User: The target is a glycolipid-binding domain-containing protein from Vagococcus carniphilus: MKSIEFFNIETGAIEKGDLILSESLIIYNSTIQSGETFFEIGITINPDWSVNRFKITKNKAIILSGEKSDTFWFINQEPLITDESIDFIDISMTPFTNTLPINFMKESSSQKKTFPMLFLDVKKEQANICHQTYSFHTDFILYENMETNYSNQLTVDKNGIVVDYPNAFKRII

The starting minibinder is: MSRRLRELLAQLSPRLARLAVRMKSGLRQARENPGTERATAVIAAVERIVNQYSPDDRRRVRAVLAA

Co-folded model of the target and the binder:
Amino acid sequence: MKSIEFFNIETGAIEKGDLILSESLIIYNSTIQSGETFFEIGITINPDWSVNRFKITKNKAIILSGEKSDTFWFINQEPLITDESIDFIDISMTPFTNTLPINFMKESSSQKKTFPMLFLDVKKEQANICHQTYSFHTDFILYENMETNYSNQLTVDKNGIVVDYPNAFKRII
Amino acid sequence: MSRRLRELLAQLSPRLARLAVRMKSGLRQARENPGTERATAVIAAVERIVNQYSPDDRRRVRAVLAA
């Protein structure tokens, strides 16, 4: 089990997470206190870093949950049927989920790849599909949102976990 | 995959063919677990999606789903 903490530069919130790795299962659980609001994140991840299920609570109430079937996601019990296979999620309030495609790419020796992502907008309590490109460079990983053209240069540790997400998040421990 | 299914999928754009295959798989799983809220939701979602297409594409997709 690995303890991970992130600081949100925009809000001042601290995320306290635990990453559990095994041969058959990867689990990430975290809590975030943002002012008077308490969030909990739970993610069940396959050994190849693709996501099996997630749950996000706000003050103990579930606001977004998902489970992937063989075919497509069920989000808040509704099927998301699309022509694309979606293996990764992106949760708006944490940089942890950036680790998922990064580690997938490391294991497949991929230098640049565009992914359909399940974007989980915690503020709006909504899920949407977006497309994100990750490009490996010598000293950073270039992240790009293909719909908005937002980009940023991330650094990660040896385990693919974000250390610096400029102007957004910073790893504490 | 049968030859008939391959022929039906060839009549669709690649994107619509991928979608039809996913809808077909979802409907098969719904039939394996009938009467559940999930099965009902999948059936309803498939109908919503199919009904957004032109009459010709709708007919072709329904042929894939039935095959």

Where do they meet?

Model: The binder's second and third helices lie against target strands and loops. Target Phe72, Phe74, Pro79 and Ile81 form a hydrophobic patch, flanked by Thr71 and acidic residues including Glu67 and Asp83. All structures and binding changes here are computed, not observed.

User: What is the effect of M23W on binding?

Model: Predicted binding suffers. Met23 only grazes target Ile81, and tryptophan merely brushes Thr71, Phe72 and Asp83. The pose shifts, perhaps to accommodate the ring. Some contacts form elsewhere, but binder Arg18 loses its salt bridge to Asp83 and binder Leu19 leaves Ile81.

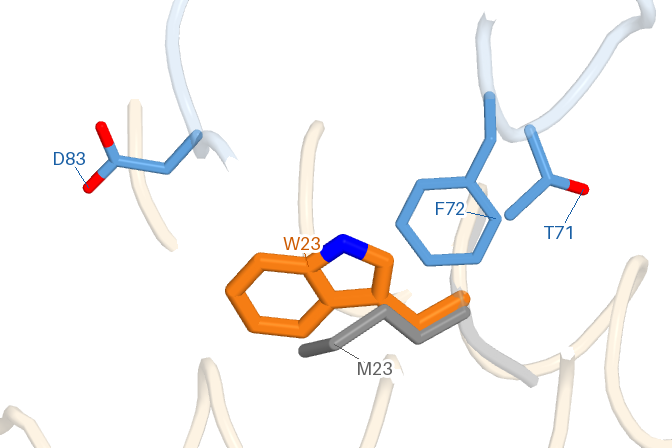
M23W near target Thr71, Phe72 and Asp83, with the old binder overlaid on the new pose, the old side chain gray, the new orange and target residues blue. Dashes in these pictures mark polar contacts in a single prediction; the discussion ignores those that don't recur across predictions.

User: Would swapping in L19N be an upgrade?

Model: No, a large predicted downgrade. Leu19 rests against target Ile81, Thr82 and Asp83, and with asparagine the model finds no reliable binding mode. A polar amide probably cannot replace that hydrophobic packing.

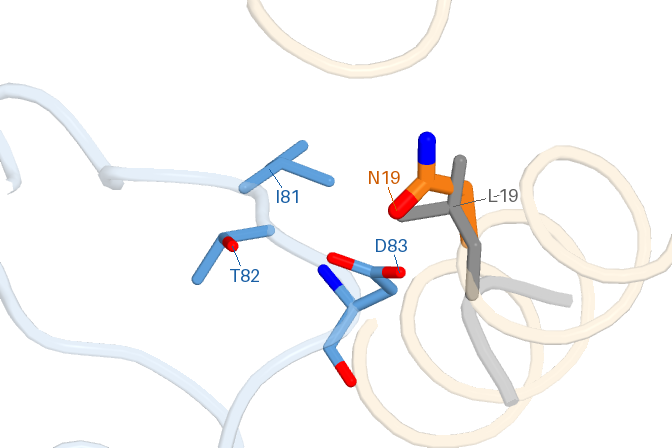
L19N beside target Ile81, Thr82 and Asp83.

User: Does R15K weaken the interaction?

Model: No, it is predicted to be essentially unaffected. Lysine still lies against target Asp83 but loses arginine's salt bridge. That bridge seems dispensable, perhaps because binder Arg18 also pairs with Asp83.

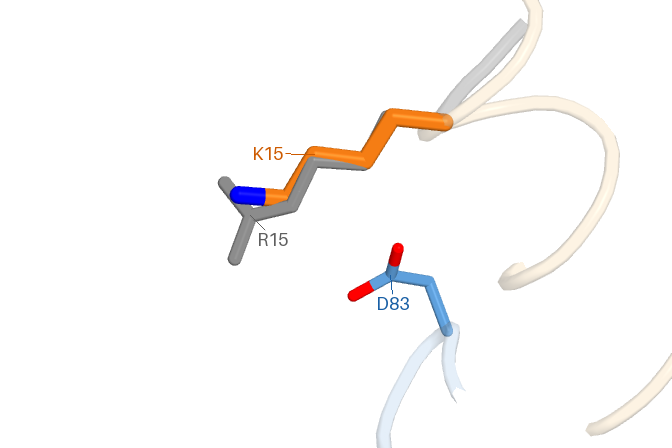
R15K beside target Asp83.

User: Claim: A41V binds better than the parent. Agree?

Model: Disagree; the prediction is about equal. Both residues sit against target Pro79. Binder Met23 gains contact with target Ile81 while binder Val42 loses Phe72, so the extra bulk apparently brings no net benefit.

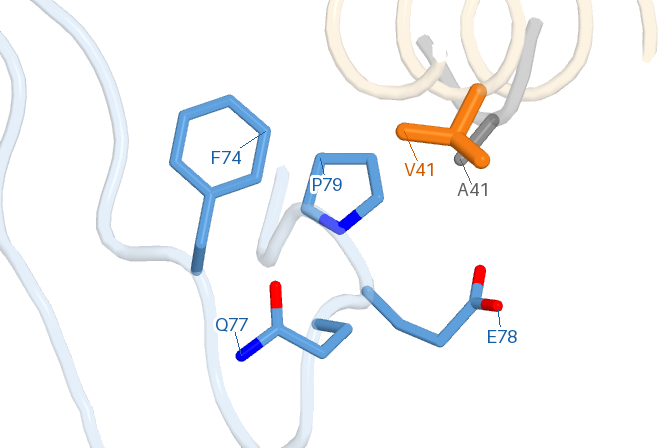
A41V among target Phe74, Gln77, Glu78 and Pro79.

User: Does R38K strengthen or weaken binding?

Model: Neither; predicted binding stays about the same. Like arginine, lysine has a long chain to lay against target Phe74 and a positive tip to pair with Glu67.

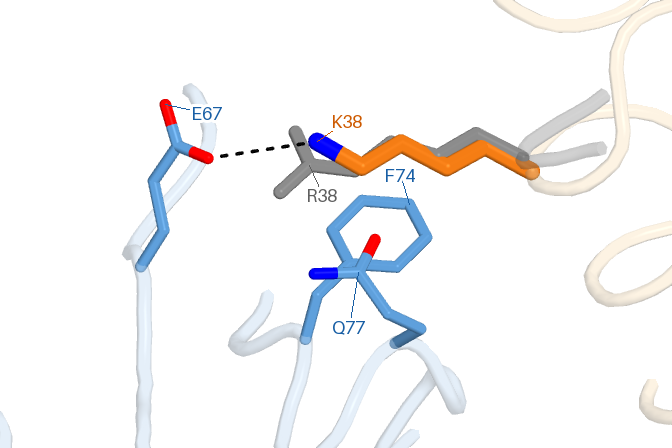
R38K with target Glu67, Phe74 and Gln77.

User: Is binding preserved, improved or reduced by V42A?

Model: Reduced, the model predicts. Val42 nestles against target Phe72, Phe74 and Pro79, which alanine hardly reaches. Removing valine's methyl groups probably leaves the patch underfilled, even though binder Met23 gains contact with target Ile81.

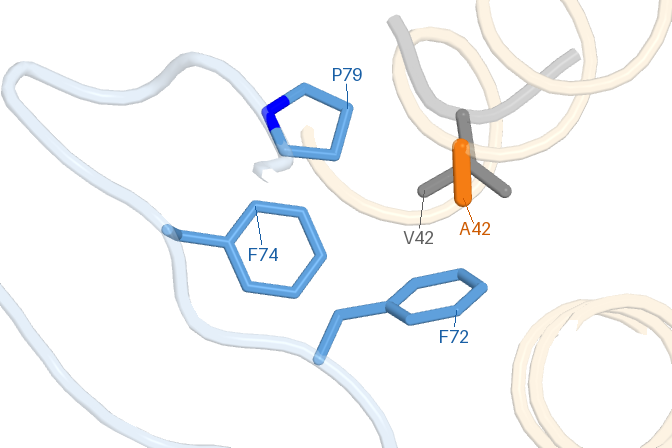
V42A facing target Phe72, Phe74 and Pro79.

User: How would you characterise A45P?

Model: Predicted binding suffers badly. Ala45 lightly touches target Pro79 and Ile81, while the proline mutant has no convincing placement. Proline lacks a backbone amide hydrogen and likely distorts the third helix.

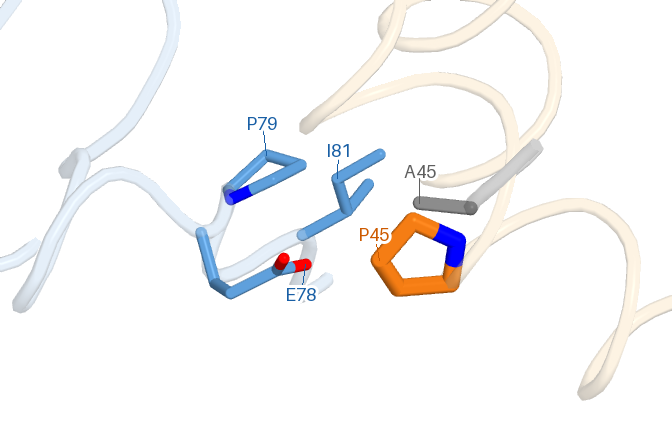
A45P overlaid on the parent's pose, near target Glu78, Pro79 and Ile81.

User: Suppose R22E goes in. Is that an upgrade?

Model: No, a steep predicted downgrade. Arg22 hydrogen-bonds to the backbone of target Thr71 and lies along Asp83 and Ser85. Glutamate still bonds to Thr71 but loses the other contacts, and its negative charge is probably repelled by this acidic loop.

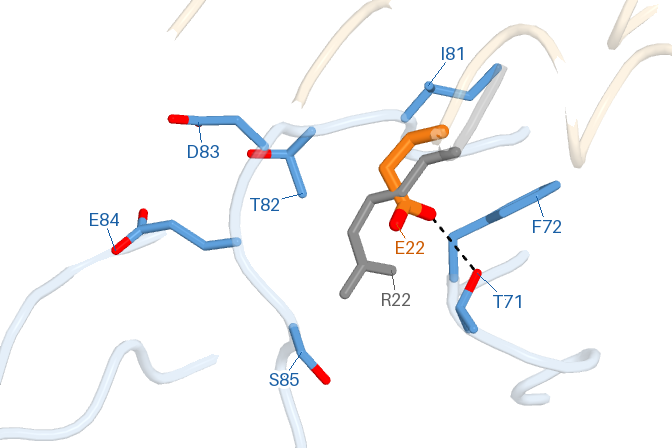
R22E with target Thr71, Phe72 and the stretch from Ile81 to Ser85.

User: Does A45L weaken the interaction?

Model: No, the interaction is predicted to tighten. Leucine presses against target Pro79 and Ile81, apparently filling space alanine leaves empty, and it suits a helix. Binder Ile49 loses contact with Ile81, but binder Arg18 and Arg38 gain hydrogen bonds to the target's Asp83 backbone and Gln77, respectively. This mutant becomes the parent.

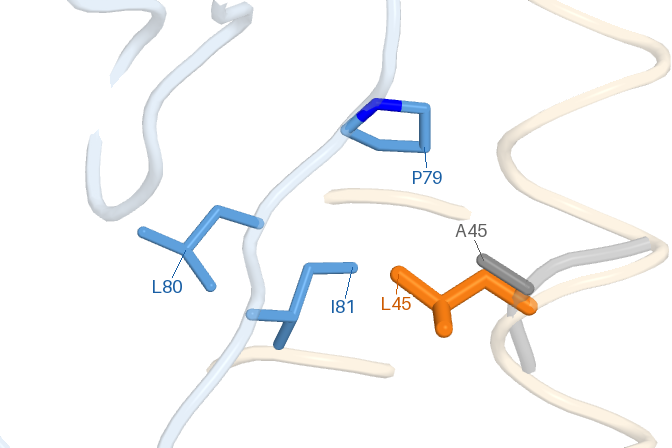
A45L beside target Pro79, Leu80 and Ile81.

User: Claim: adding A41W beats this parent. Agree?

Model: Disagree; it is predicted to bind far worse. Ala41 sits against target Pro79, and tryptophan yields no trustworthy pose. Since valine is tolerated in the starting design, there seems to be room for a small side chain but not a large ring.

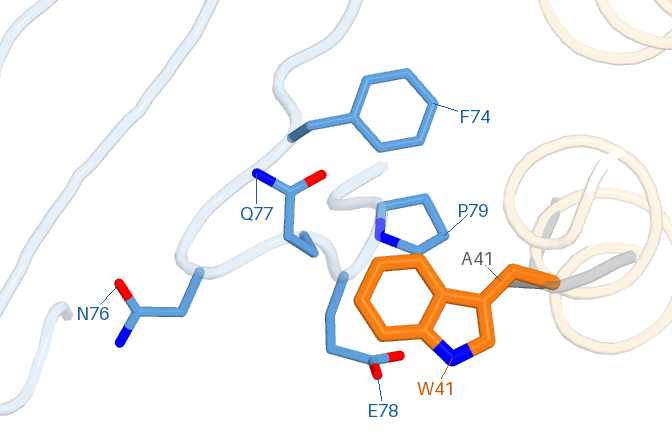
A41W overlaid on the parent's pose, near target Phe74, Asn76, Gln77, Glu78 and Pro79.

User: Should Q29Y strengthen or weaken binding?

Model: It is predicted to strengthen it. In this parent, Gln29 hydrogen-bonds to target Ser69 and contacts Phe72. Tyrosine gives up that bond but meets both Phe72 and Phe74, so aromatic packing seems worth more here. The parent now carries A45L+Q29Y.

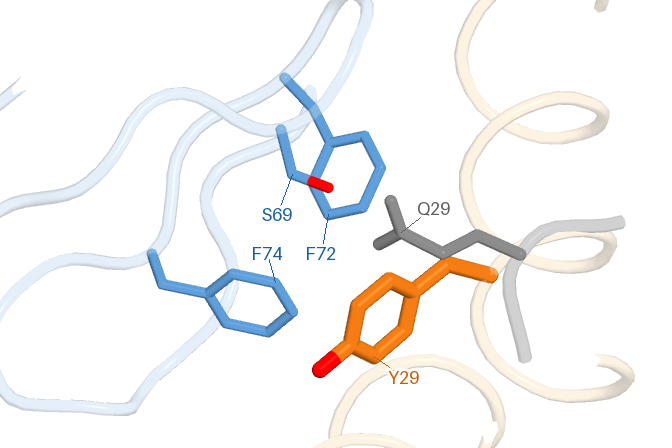
Q29Y with target Ser69, Phe72 and Phe74.

User: Does R28K preserve, improve or reduce binding?

Model: Predicted binding is preserved. Arg28 forms a salt bridge with target Asp70, whereas lysine makes no lasting contact, suggesting that the bridge contributes little. The parent keeps arginine.

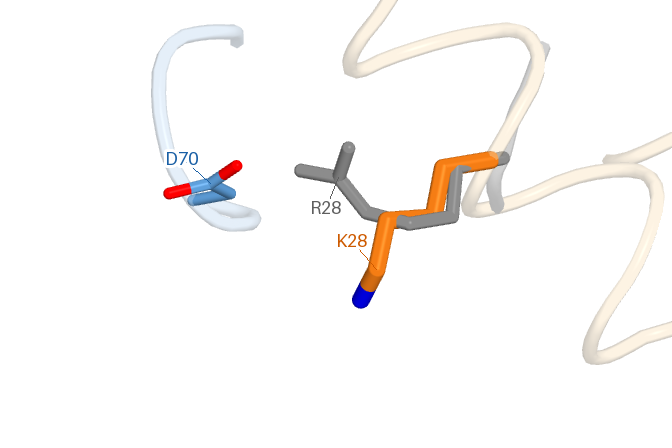
R28K near target Asp70.

User: What effect does Y29A have?

Model: Computed binding suffers heavily. Alanine loses tyrosine's contacts with target Phe72 and Phe74, and binder Ser25 loses its hydrogen bonds to target Asp70 and Thr71. The ring may both cover the patch and steady neighbouring contacts.

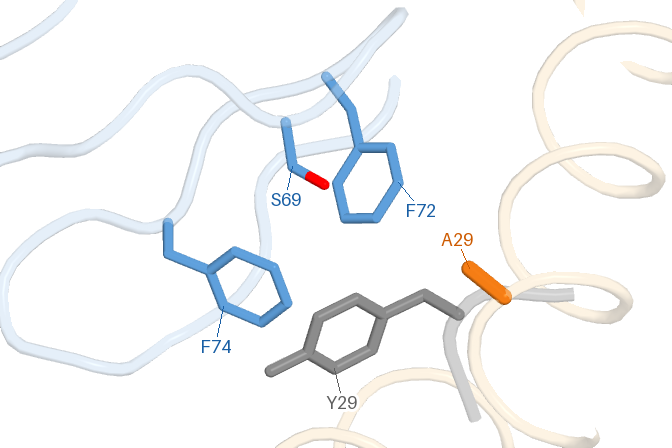
Y29A facing target Ser69, Phe72 and Phe74.

User: Would R38W be an upgrade?

Model: No, a major downgrade in the prediction. Tryptophan lies against target Phe74 and Gln77 but forfeits arginine's salt bridge to Glu67 and hydrogen bond to Gln77. Packing alone apparently cannot compensate.

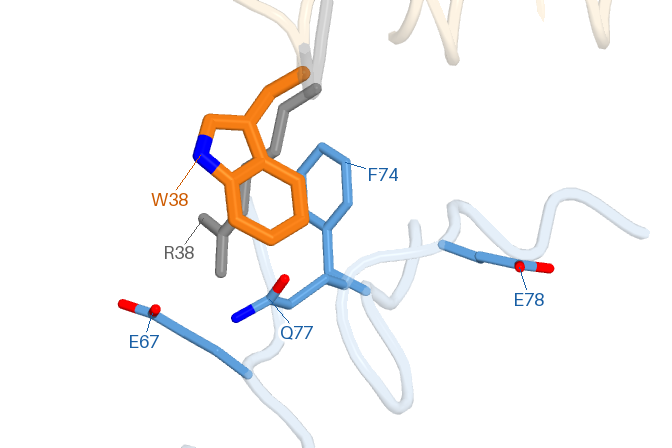
R38W among target Glu67, Phe74, Gln77 and Glu78.

User: Does R38V weaken the interaction?

Model: Yes, sharply, according to the model. Short, uncharged valine keeps contact with target Phe74 but loses both Glu67 and Gln77, again suggesting a need for reach and charge.

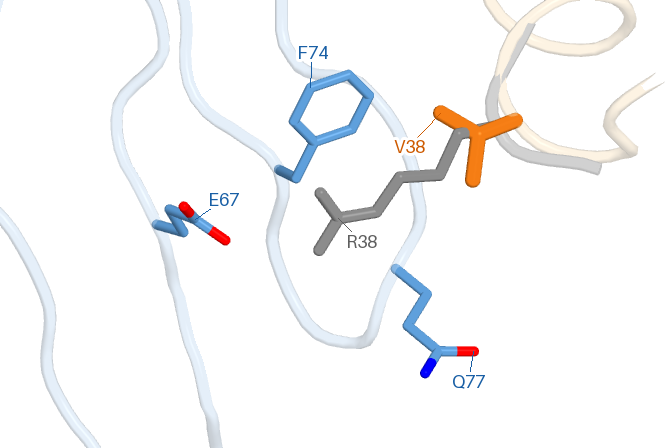
R38V with target Glu67, Phe74 and Gln77.

User: Claim: R38N is a better binder than the parent. Agree?

Model: Disagree; it is expected to bind worse. Asparagine likewise retains only target Phe74, and the contacts don't explain why it costs less than valine. Among the replacements here, only lysine keeps the Glu67 salt bridge and matches its parent, so positive charge probably matters.

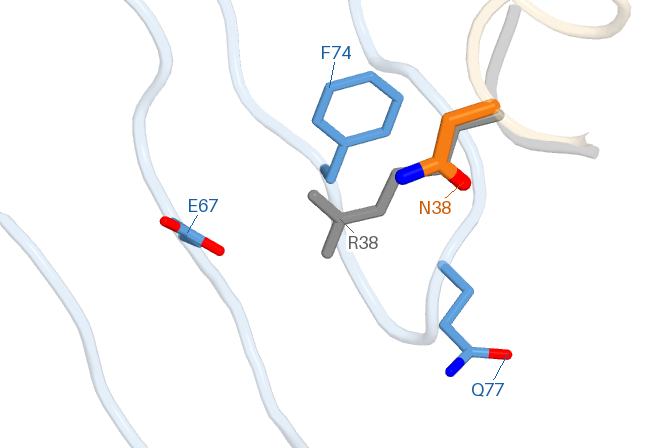
R38N with target Glu67, Phe74 and Gln77.

User: Which design comes out best?

Model: Q29Y+A45L, predicted to bind far better than the starting design, with a confidently modelled interface. Its sequence is: MSRRLRELLAQLSPRLARLAVRMKSGLRYARENPGTERATAVIALVERIVNQYSPDDRRRVRAVLAA

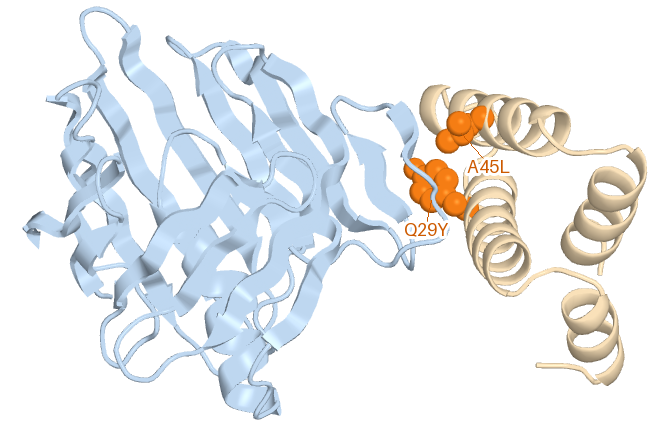
The final complex, with the target pale blue, the binder pale orange and the substituted Tyr29 and Leu45 side chains as orange spheres.

User: What does this target want from a binder?

Model: The predictions favor well-fitted hydrophobic packing with positive charge around it. On the binder, that means an aromatic ring at 29 against target Phe72 and Phe74, valine rather than alanine at 42, and leucines at 45 and 19 against target Pro79 and Ile81 and the Ile81 to Asp83 stretch, respectively. Position 38 favors a long, positive side chain reaching target Glu67, and 22 favors arginine over glutamate beside the acidic loop. Binder positions 15 and 28 tolerate lysine, and 41 accepts alanine or valine.

They disfavor tryptophan at 23 or 41, proline in the helix at 45, a polar amide at 19, negative charge at 22, alanine at 29 or 42, and uncharged residues at 38.